# Side-chain preferences at a minibinder interface with NAD(P)H dehydrogenase (quinone)

The target is NAD(P)H dehydrogenase (quinone) from Pentapetalae, possibly a single domain of it, with the sequence: MLAIETESYVLYYSMYGHVEKLAQEIKKGAASVEGVDGFVFGFPRRFGIMPAQFKAFLDSTEGLWRTQQLAGKHAEIFYSTGSQGGGQETTALTAITQLVHHGMIFVPIGYTFGAGIFEMENVKSGSPYGAETYAGDGSRQPSQLELDQAFNQGKYLASITKKLKNEQAL

The starting design is an 84-residue minibinder: PPPPAGRVVLDGVRPPGRRNRRFPFPGPLDDLSDAQIRELARLLAALILQMSRARESASSLDDDERELDALEAEFRRRAAELAR

Co-folded model of the target and the binder:
Amino acid sequence: MLAIETESYVLYYSMYGHVEKLAQEIKKGAASVEGVDGFVFGFPRRFGIMPAQFKAFLDSTEGLWRTQQLAGKHAEIFYSTGSQGGGQETTALTAITQLVHHGMIFVPIGYTFGAGIFEMENVKSGSPYGAETYAGDGSRQPSQLELDQAFNQGKYLASITKKLKNEQAL
Amino acid sequence: PPPPAGRVVLDGVRPPGRRNRRFPFPGPLDDLSDAQIRELARLLAALILQMSRARESASSLDDDERELDALEAEFRRRAAELAR
């Protein structure tokens, strides 16, 4: 009866470093909790969806689909956008279809970040779908609040999948 | 240094005390042909399949680390070839 080690993966497409900064915080959050087997997909928004280049890359995962290697794996999403209100939900919903066709279990962050998700006094992105940052014209860097939400996302994934794994032994 | 803009990166997140592994693609996707993108995606899929199989086989921890080291070295070699 040996414990099986688990590993989470953050797969992301970064153009200007915004997505990478969120990914680094998500990694720190996931690492703060022991072991989980899951994926977190990150990308910038382009015209209300993921970039065509990242979609083409994901289309090349047909081999994993054919062999059902991602089925049952937990997945989250995170992304950057340029401006407020410009297609954030459509970007999340269109990305989720990729997860569905692989049979993955989407894990929303919901409102687990707590009061910070309701911030109204400072510019902040992010939603129940996942962590996010506003990049503006590309010059704005993620705020500490946006980075904290990314940390929470990684921690939440690790915590929920660890909890589910432990309960299957009942 | 940070990866160039427009790159795909796969980061593994391990339990505390384990070495994290990172598989950055060799450059912006716009600079790669469709064939190069497919080859890198196929290599990524093969890496994920190998890691999944090793964990499910209940292999020893040292065997898992050796396989991951080998996969990391192979990915880096292939990525360098594609970047030329």

At the site, the binder's first strand pairs through backbone hydrogen bonds with the target strand from Ser8 to Ser14. The binder's first helix lies across a hydrophobic surface formed by target Phe39, Phe57 and Leu64, while its charged side chains reach target Glu5, Glu7, Glu20, Lys27 and Asp37.

Nothing here has been measured: the structures and all effects on binding are computed predictions. Each round makes a substitution in the incumbent, the best binder so far, and compares the variant with it.

## The first helix and the loops flanking the first strand

The opening round changes arginine 55 to serine, which is predicted to be tolerated and leaves the starting design as incumbent. This first-helix position gives up its salt bridge with target Asp37 and only grazes target Ile4, Glu5 and Glu7. Elsewhere, binder Val8 gains contact with target Phe54, and binder Pro15 with target Thr6, which may offset the loss.

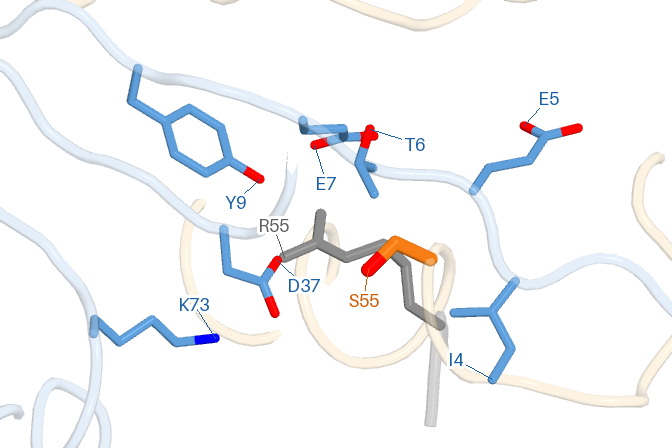
Arginine 55 to serine, with the old side chain in gray, the new one in orange, and target residues including Glu5, Glu7 and Asp37 in blue. The close-ups each come from a single predicted structure, whose polar contacts are dashed; a bond that most other predictions lack is treated as absent in the text.

Changing glycine 6 to glutamine gives a poorer predicted binder, which is set aside. The loop glycine lightly touches target Tyr13, Ser14 and Met15, whereas the variant cannot be placed with confidence. The entry to the strand may need glycine's small size or backbone freedom.

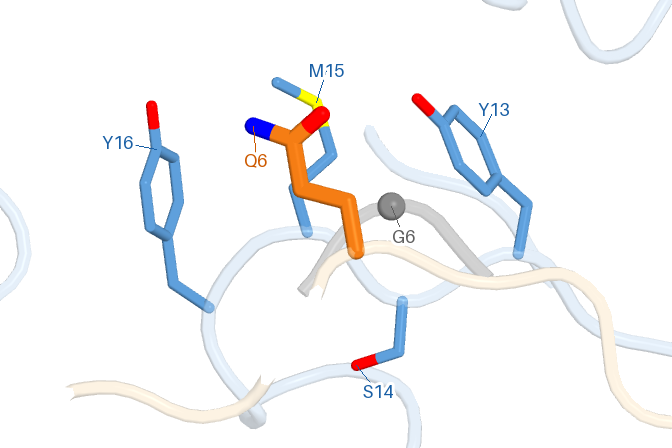
Glycine 6 to glutamine, beside target Tyr13, Ser14, Met15 and Tyr16.

The substitution of arginine 18 to alanine is inferior by the score, so arginine stays. From its loop, it forms a salt bridge with target Glu5 that a methyl group cannot make. That loss is a plausible cause, although the variant has no reliable pose in which to check it.

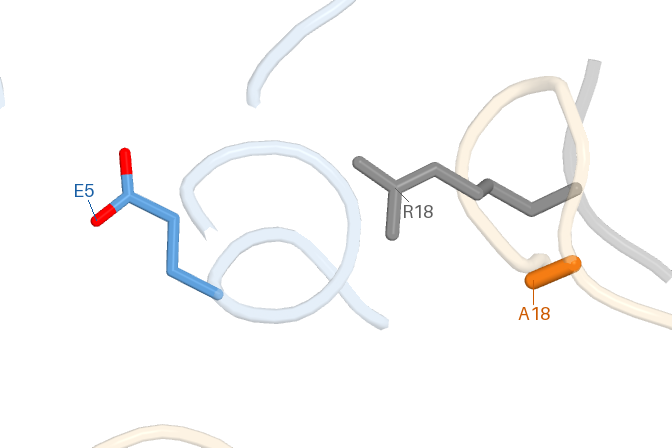
Arginine 18 to alanine, shown with target Glu5.

## The target's aromatic surface and its borders

With the change of leucine 44 to tyrosine, the design is expected to be a stronger binder and becomes the incumbent. Both side chains rest against target Phe57 from the binder's first helix, so the contacts alone do not explain the gain. A ring tipped with a polar hydroxyl may suit this environment better than a branched aliphatic group.

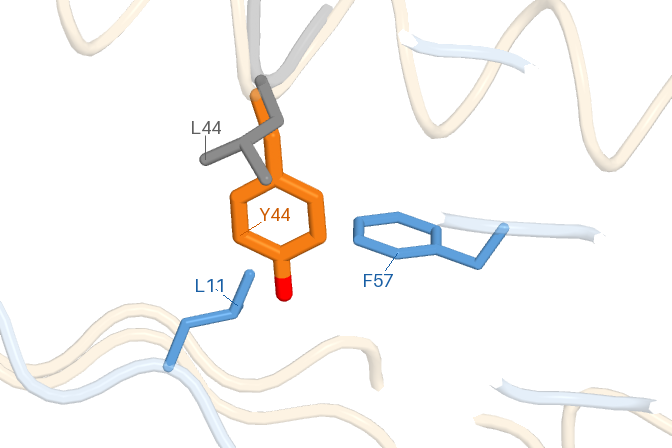
Leucine 44 to tyrosine, with target Leu11 and Phe57.

Taking leucine 29 to tyrosine leaves the score about level, and the incumbent stands. The new loop residue keeps leucine's packing against target Tyr13 and Gln53, reaches target Phe57, and hydrogen bonds to the Gln53 backbone. However, binder Pro4 and Val8 lose their respective contacts with target Met15 and Phe57, and binder Asp30 moves its hydrogen bond from target Gln53 to Tyr13. Local gains appear to be cancelled by losses nearby.

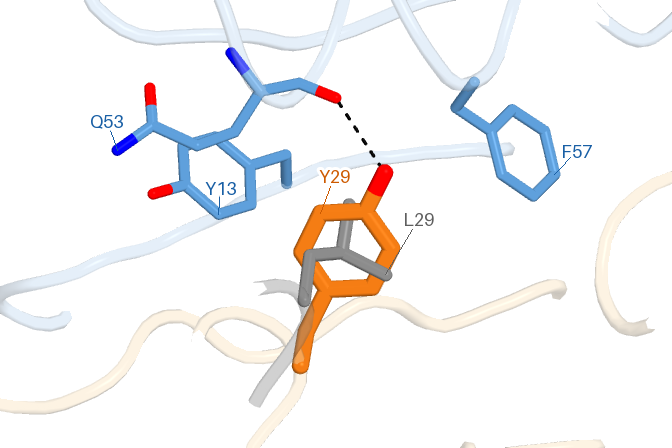
Leucine 29 to tyrosine, among target Tyr13, Gln53 and Phe57.

The change of arginine 22 to aspartate is predicted to be severely damaging and is discarded. On the binder's second strand, the arginine hydrogen bonds to target Tyr12 and pairs with target Glu20. No dependable arrangement emerges for the variant, but a carboxylate brought near that glutamate would probably be repelled.

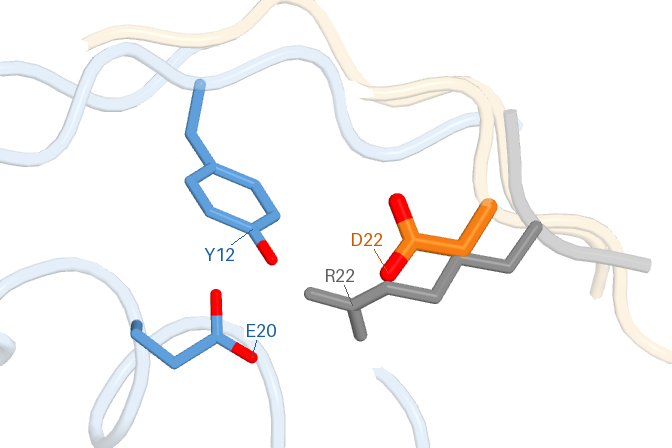
Arginine 22 to aspartate, with the variant overlaid on the earlier design's pose beside target Tyr12 and Glu20.

Converting proline 3 to phenylalanine is neutral by the score, and proline is retained. In the binder's N-terminal loop, proline only brushes target Met15, and phenylalanine does little more against target Met15 and Tyr16. The larger ring seems to find nowhere to bury itself.

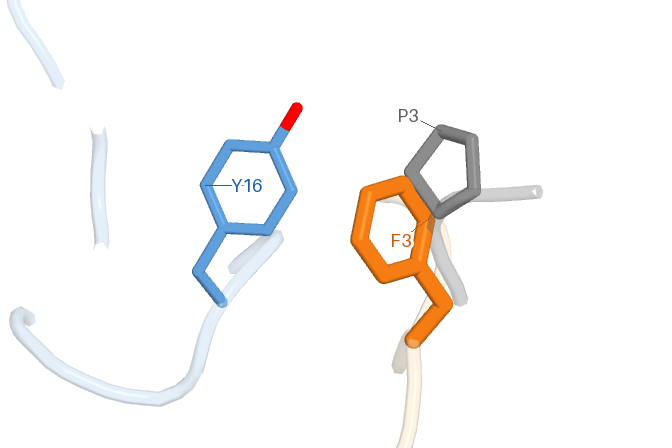
Proline 3 to phenylalanine near target Tyr16, with the old binder overlaid on the new pose.

A far poorer predicted binder results from changing arginine 7 to methionine, and it is not kept. This first-strand residue makes a backbone hydrogen bond with target Ser14, while the variant has no trustworthy placement. Methionine could in principle make the same bond, so that contact does not account for so large a decline.

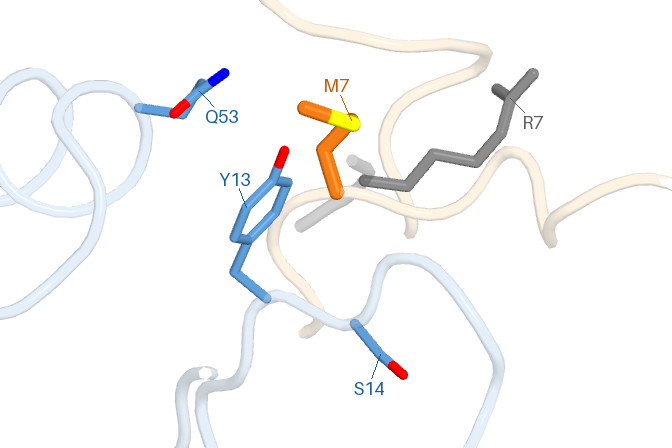
Arginine 7 to methionine, with target Tyr13, Ser14 and Gln53.

The substitution of alanine 41 to glycine is superior by the score and is carried forward. Alanine packs against target Phe57 and Ser60, whereas glycine only skims these and Thr61. Further along the first helix, binder Ala45 gains contact with target Thr61, binder Ile48 with target Leu64, and binder Arg55 forms a salt bridge with target Glu7, although binder Leu49 leaves target Leu64. Glycine usually destabilizes a helix, but removing the methyl group may let this one settle more favorably on the target.

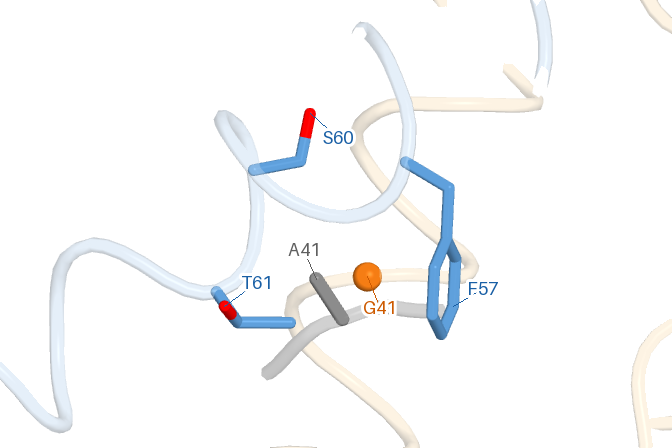
Alanine 41 to glycine, opposite target Phe57, Ser60 and Thr61.

## The binder's strands and neighboring loops

Changing glycine 12 to valine is predicted to be tolerated, without displacing the incumbent. Glycine sits loosely by target Ser8, Tyr9 and Lys27, while valine packs from the first strand against target Glu7 and Tyr9. Binder Pro15 and Leu49 gain contacts with target Thr6 and Leu64 respectively, but binder Val13 stops packing against target Ser8. Extra contact does not necessarily improve a design.

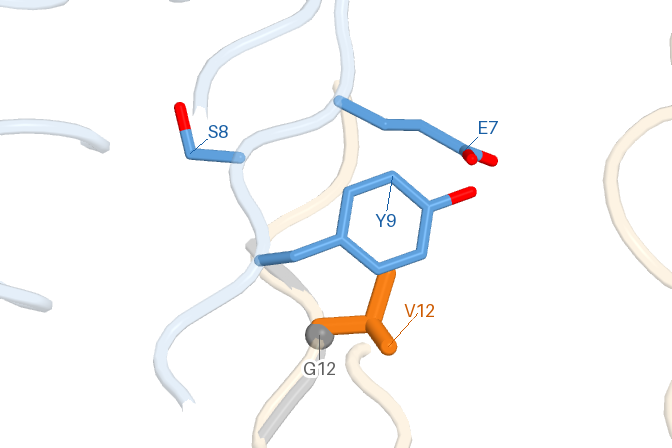
Glycine 12 to valine, alongside target Glu7, Ser8 and Tyr9.

The variant taking leucine 29 to arginine is expected to be a much weaker binder and is dropped. Leucine lies against target Tyr13 and Gln53, whereas arginine yields no convincing complex. Since tyrosine is tolerated here, the difficulty is more likely charge in a packed site than size alone.

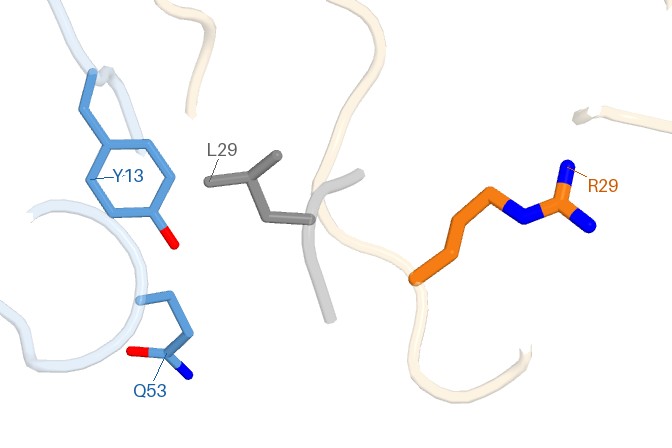
Leucine 29 to arginine, with the variant superimposed on the earlier design's pose by target Tyr13 and Gln53.

By the score, changing arginine 22 to histidine makes little difference, and arginine remains. The links to target Tyr12 and Glu20 disappear, and histidine makes no lasting contact in their place. Those interactions therefore look dispensable, which suggests that aspartate's penalty comes from what it introduces, probably its negative charge.

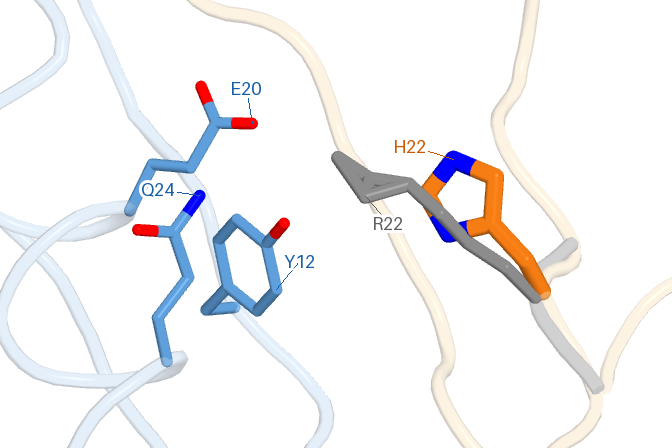
Arginine 22 to histidine, with target Tyr12, Glu20 and Gln24.

The substitution of valine 13 to glutamine is predicted to be damaging, so the incumbent is unchanged. Valine nestles from the first strand among target Ser8, Lys27, Ala30 and Ala31. Glutamine preserves the backbone hydrogen bond to Ser8 but packs only against Ala31. New contacts of binder Pro15 with target Thr6, and binder Ile37 with target Gln53, apparently cannot replace a compact hydrophobic fit.

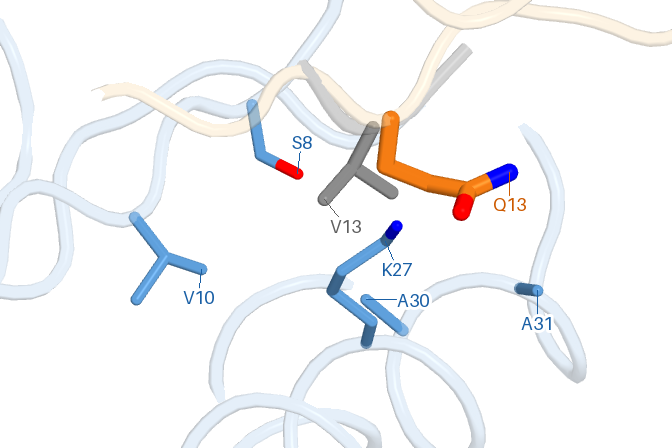
Valine 13 to glutamine, among target Ser8, Val10, Lys27, Ala30 and Ala31.

Changing alanine 5 to glycine produces a better predicted binder, which takes over as incumbent. Both loop residues make only glancing contact, alanine with target Ser14 and Met15, and glycine with target Tyr13 and Met15. The contacts offer no clear explanation, though added flexibility ahead of the strand may help.

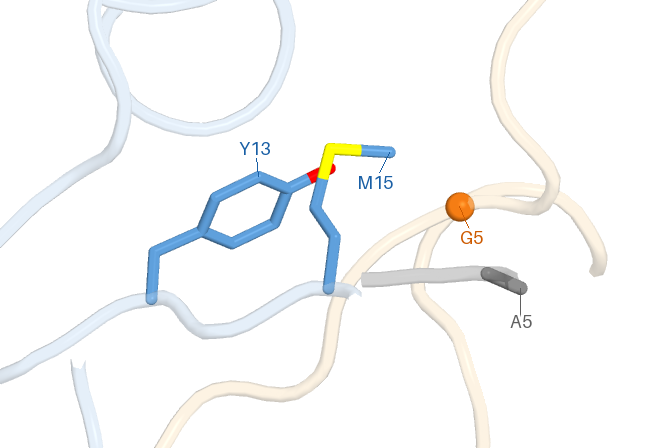
Alanine 5 to glycine, near target Tyr13 and Met15.

## The binder's helices

The change of aspartate 64 to tyrosine is predicted to be advantageous and is adopted. On the second helix, aspartate has no persistent partner, while tyrosine both packs against target Glu7 and hydrogen bonds to it. Binder Arg18 gains a salt bridge to the same glutamate, though the like-charged binder Glu65 also comes close. Hydrogen bonds from binder Asp11 to target Gln24 and binder Asp30 to target Gln53 are lost, as is the packing of binder Arg55 against target Glu5. Replacing an acid with a neutral donor beside this acidic segment plausibly outweighs those costs.

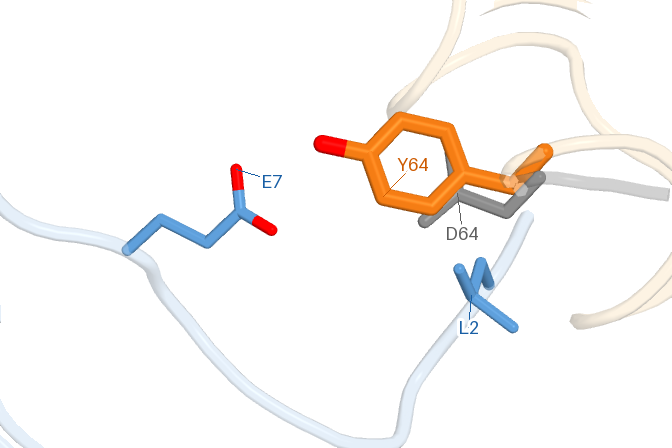
Aspartate 64 to tyrosine, with target Leu2 and Glu7.

Taking serine 52 to arginine gives a comparable predicted binder, and serine stays. Both hydrogen bond from the first helix to target Gln69, and arginine also reaches its backbone, while binder Asp30 regains its bond to target Gln53. The new positive charge lies near target Lys73, which may cancel the benefit.

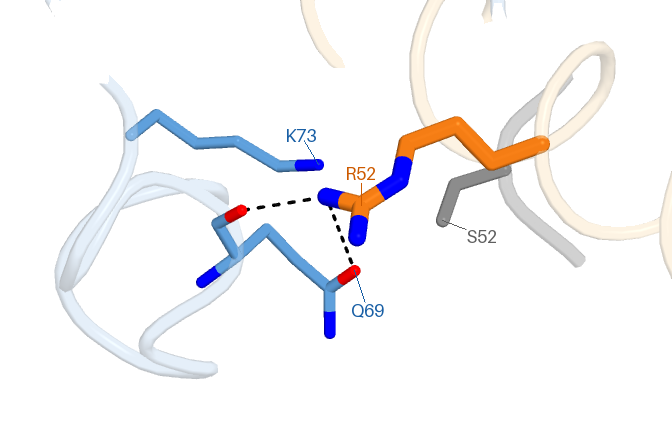
Serine 52 to arginine, beside target Gln69 and Lys73.

The substitution of tyrosine 44 to phenylalanine is inferior by the score, and tyrosine is kept. Either ring packs against target Phe57, and the variant even restores the hydrogen bond from binder Asp11 to target Gln24. With both leucine and phenylalanine ranking below tyrosine, the hydroxyl seems to matter, although no target partner for it is evident.

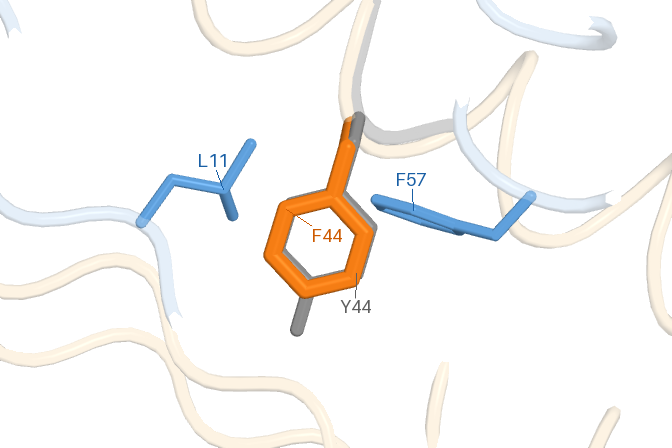
Tyrosine 44 to phenylalanine, with target Leu11 and Phe57.

## What the predictions favor

The best design overall carries Gly5, Gly41, Tyr44 and Tyr64. It is far superior to the start by the score, and its interface is predicted with confidence.

Its sequence is: PPPPGGRVVLDGVRPPGRRNRRFPFPGPLDDLSDAQIRELGRLYAALILQMSRARESASSLDDYERELDALEAEFRRRAAELAR

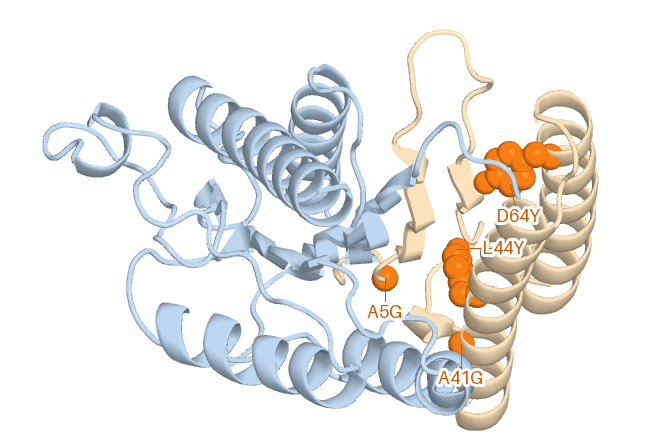
The whole final complex, with the target in pale blue, the binder in pale orange, and side chains that differ from the start as orange spheres.

The predictions favor a binder whose strand, from Arg7 to Val13, pairs with the target's backbone, with compact, nonpolar Val13 against target Ala30 and Ala31 and binder Asp11 paired with target Lys27. Beside it, binder Val8, Ile37, Tyr44, Ala45 and Ile48 cover the target's hydrophobic surface. Among the binder residues compared, tyrosine is preferred at 44, glycine at 5, 6 and 41, and an uncharged packing residue, leucine or tyrosine, at 29. The target's acidic Glu5 and Glu7 are best met by binder Arg18 and Tyr64.

Binder positions 3, 12, 52 and 55 accept the alternatives tried without benefit, as does 22 with histidine. The predictions weigh most heavily against aspartate at 22, arginine at 29 and methionine at 7. They also disfavor glutamine at 6 or 13, alanine at 18, and removal of the hydroxyl at 44.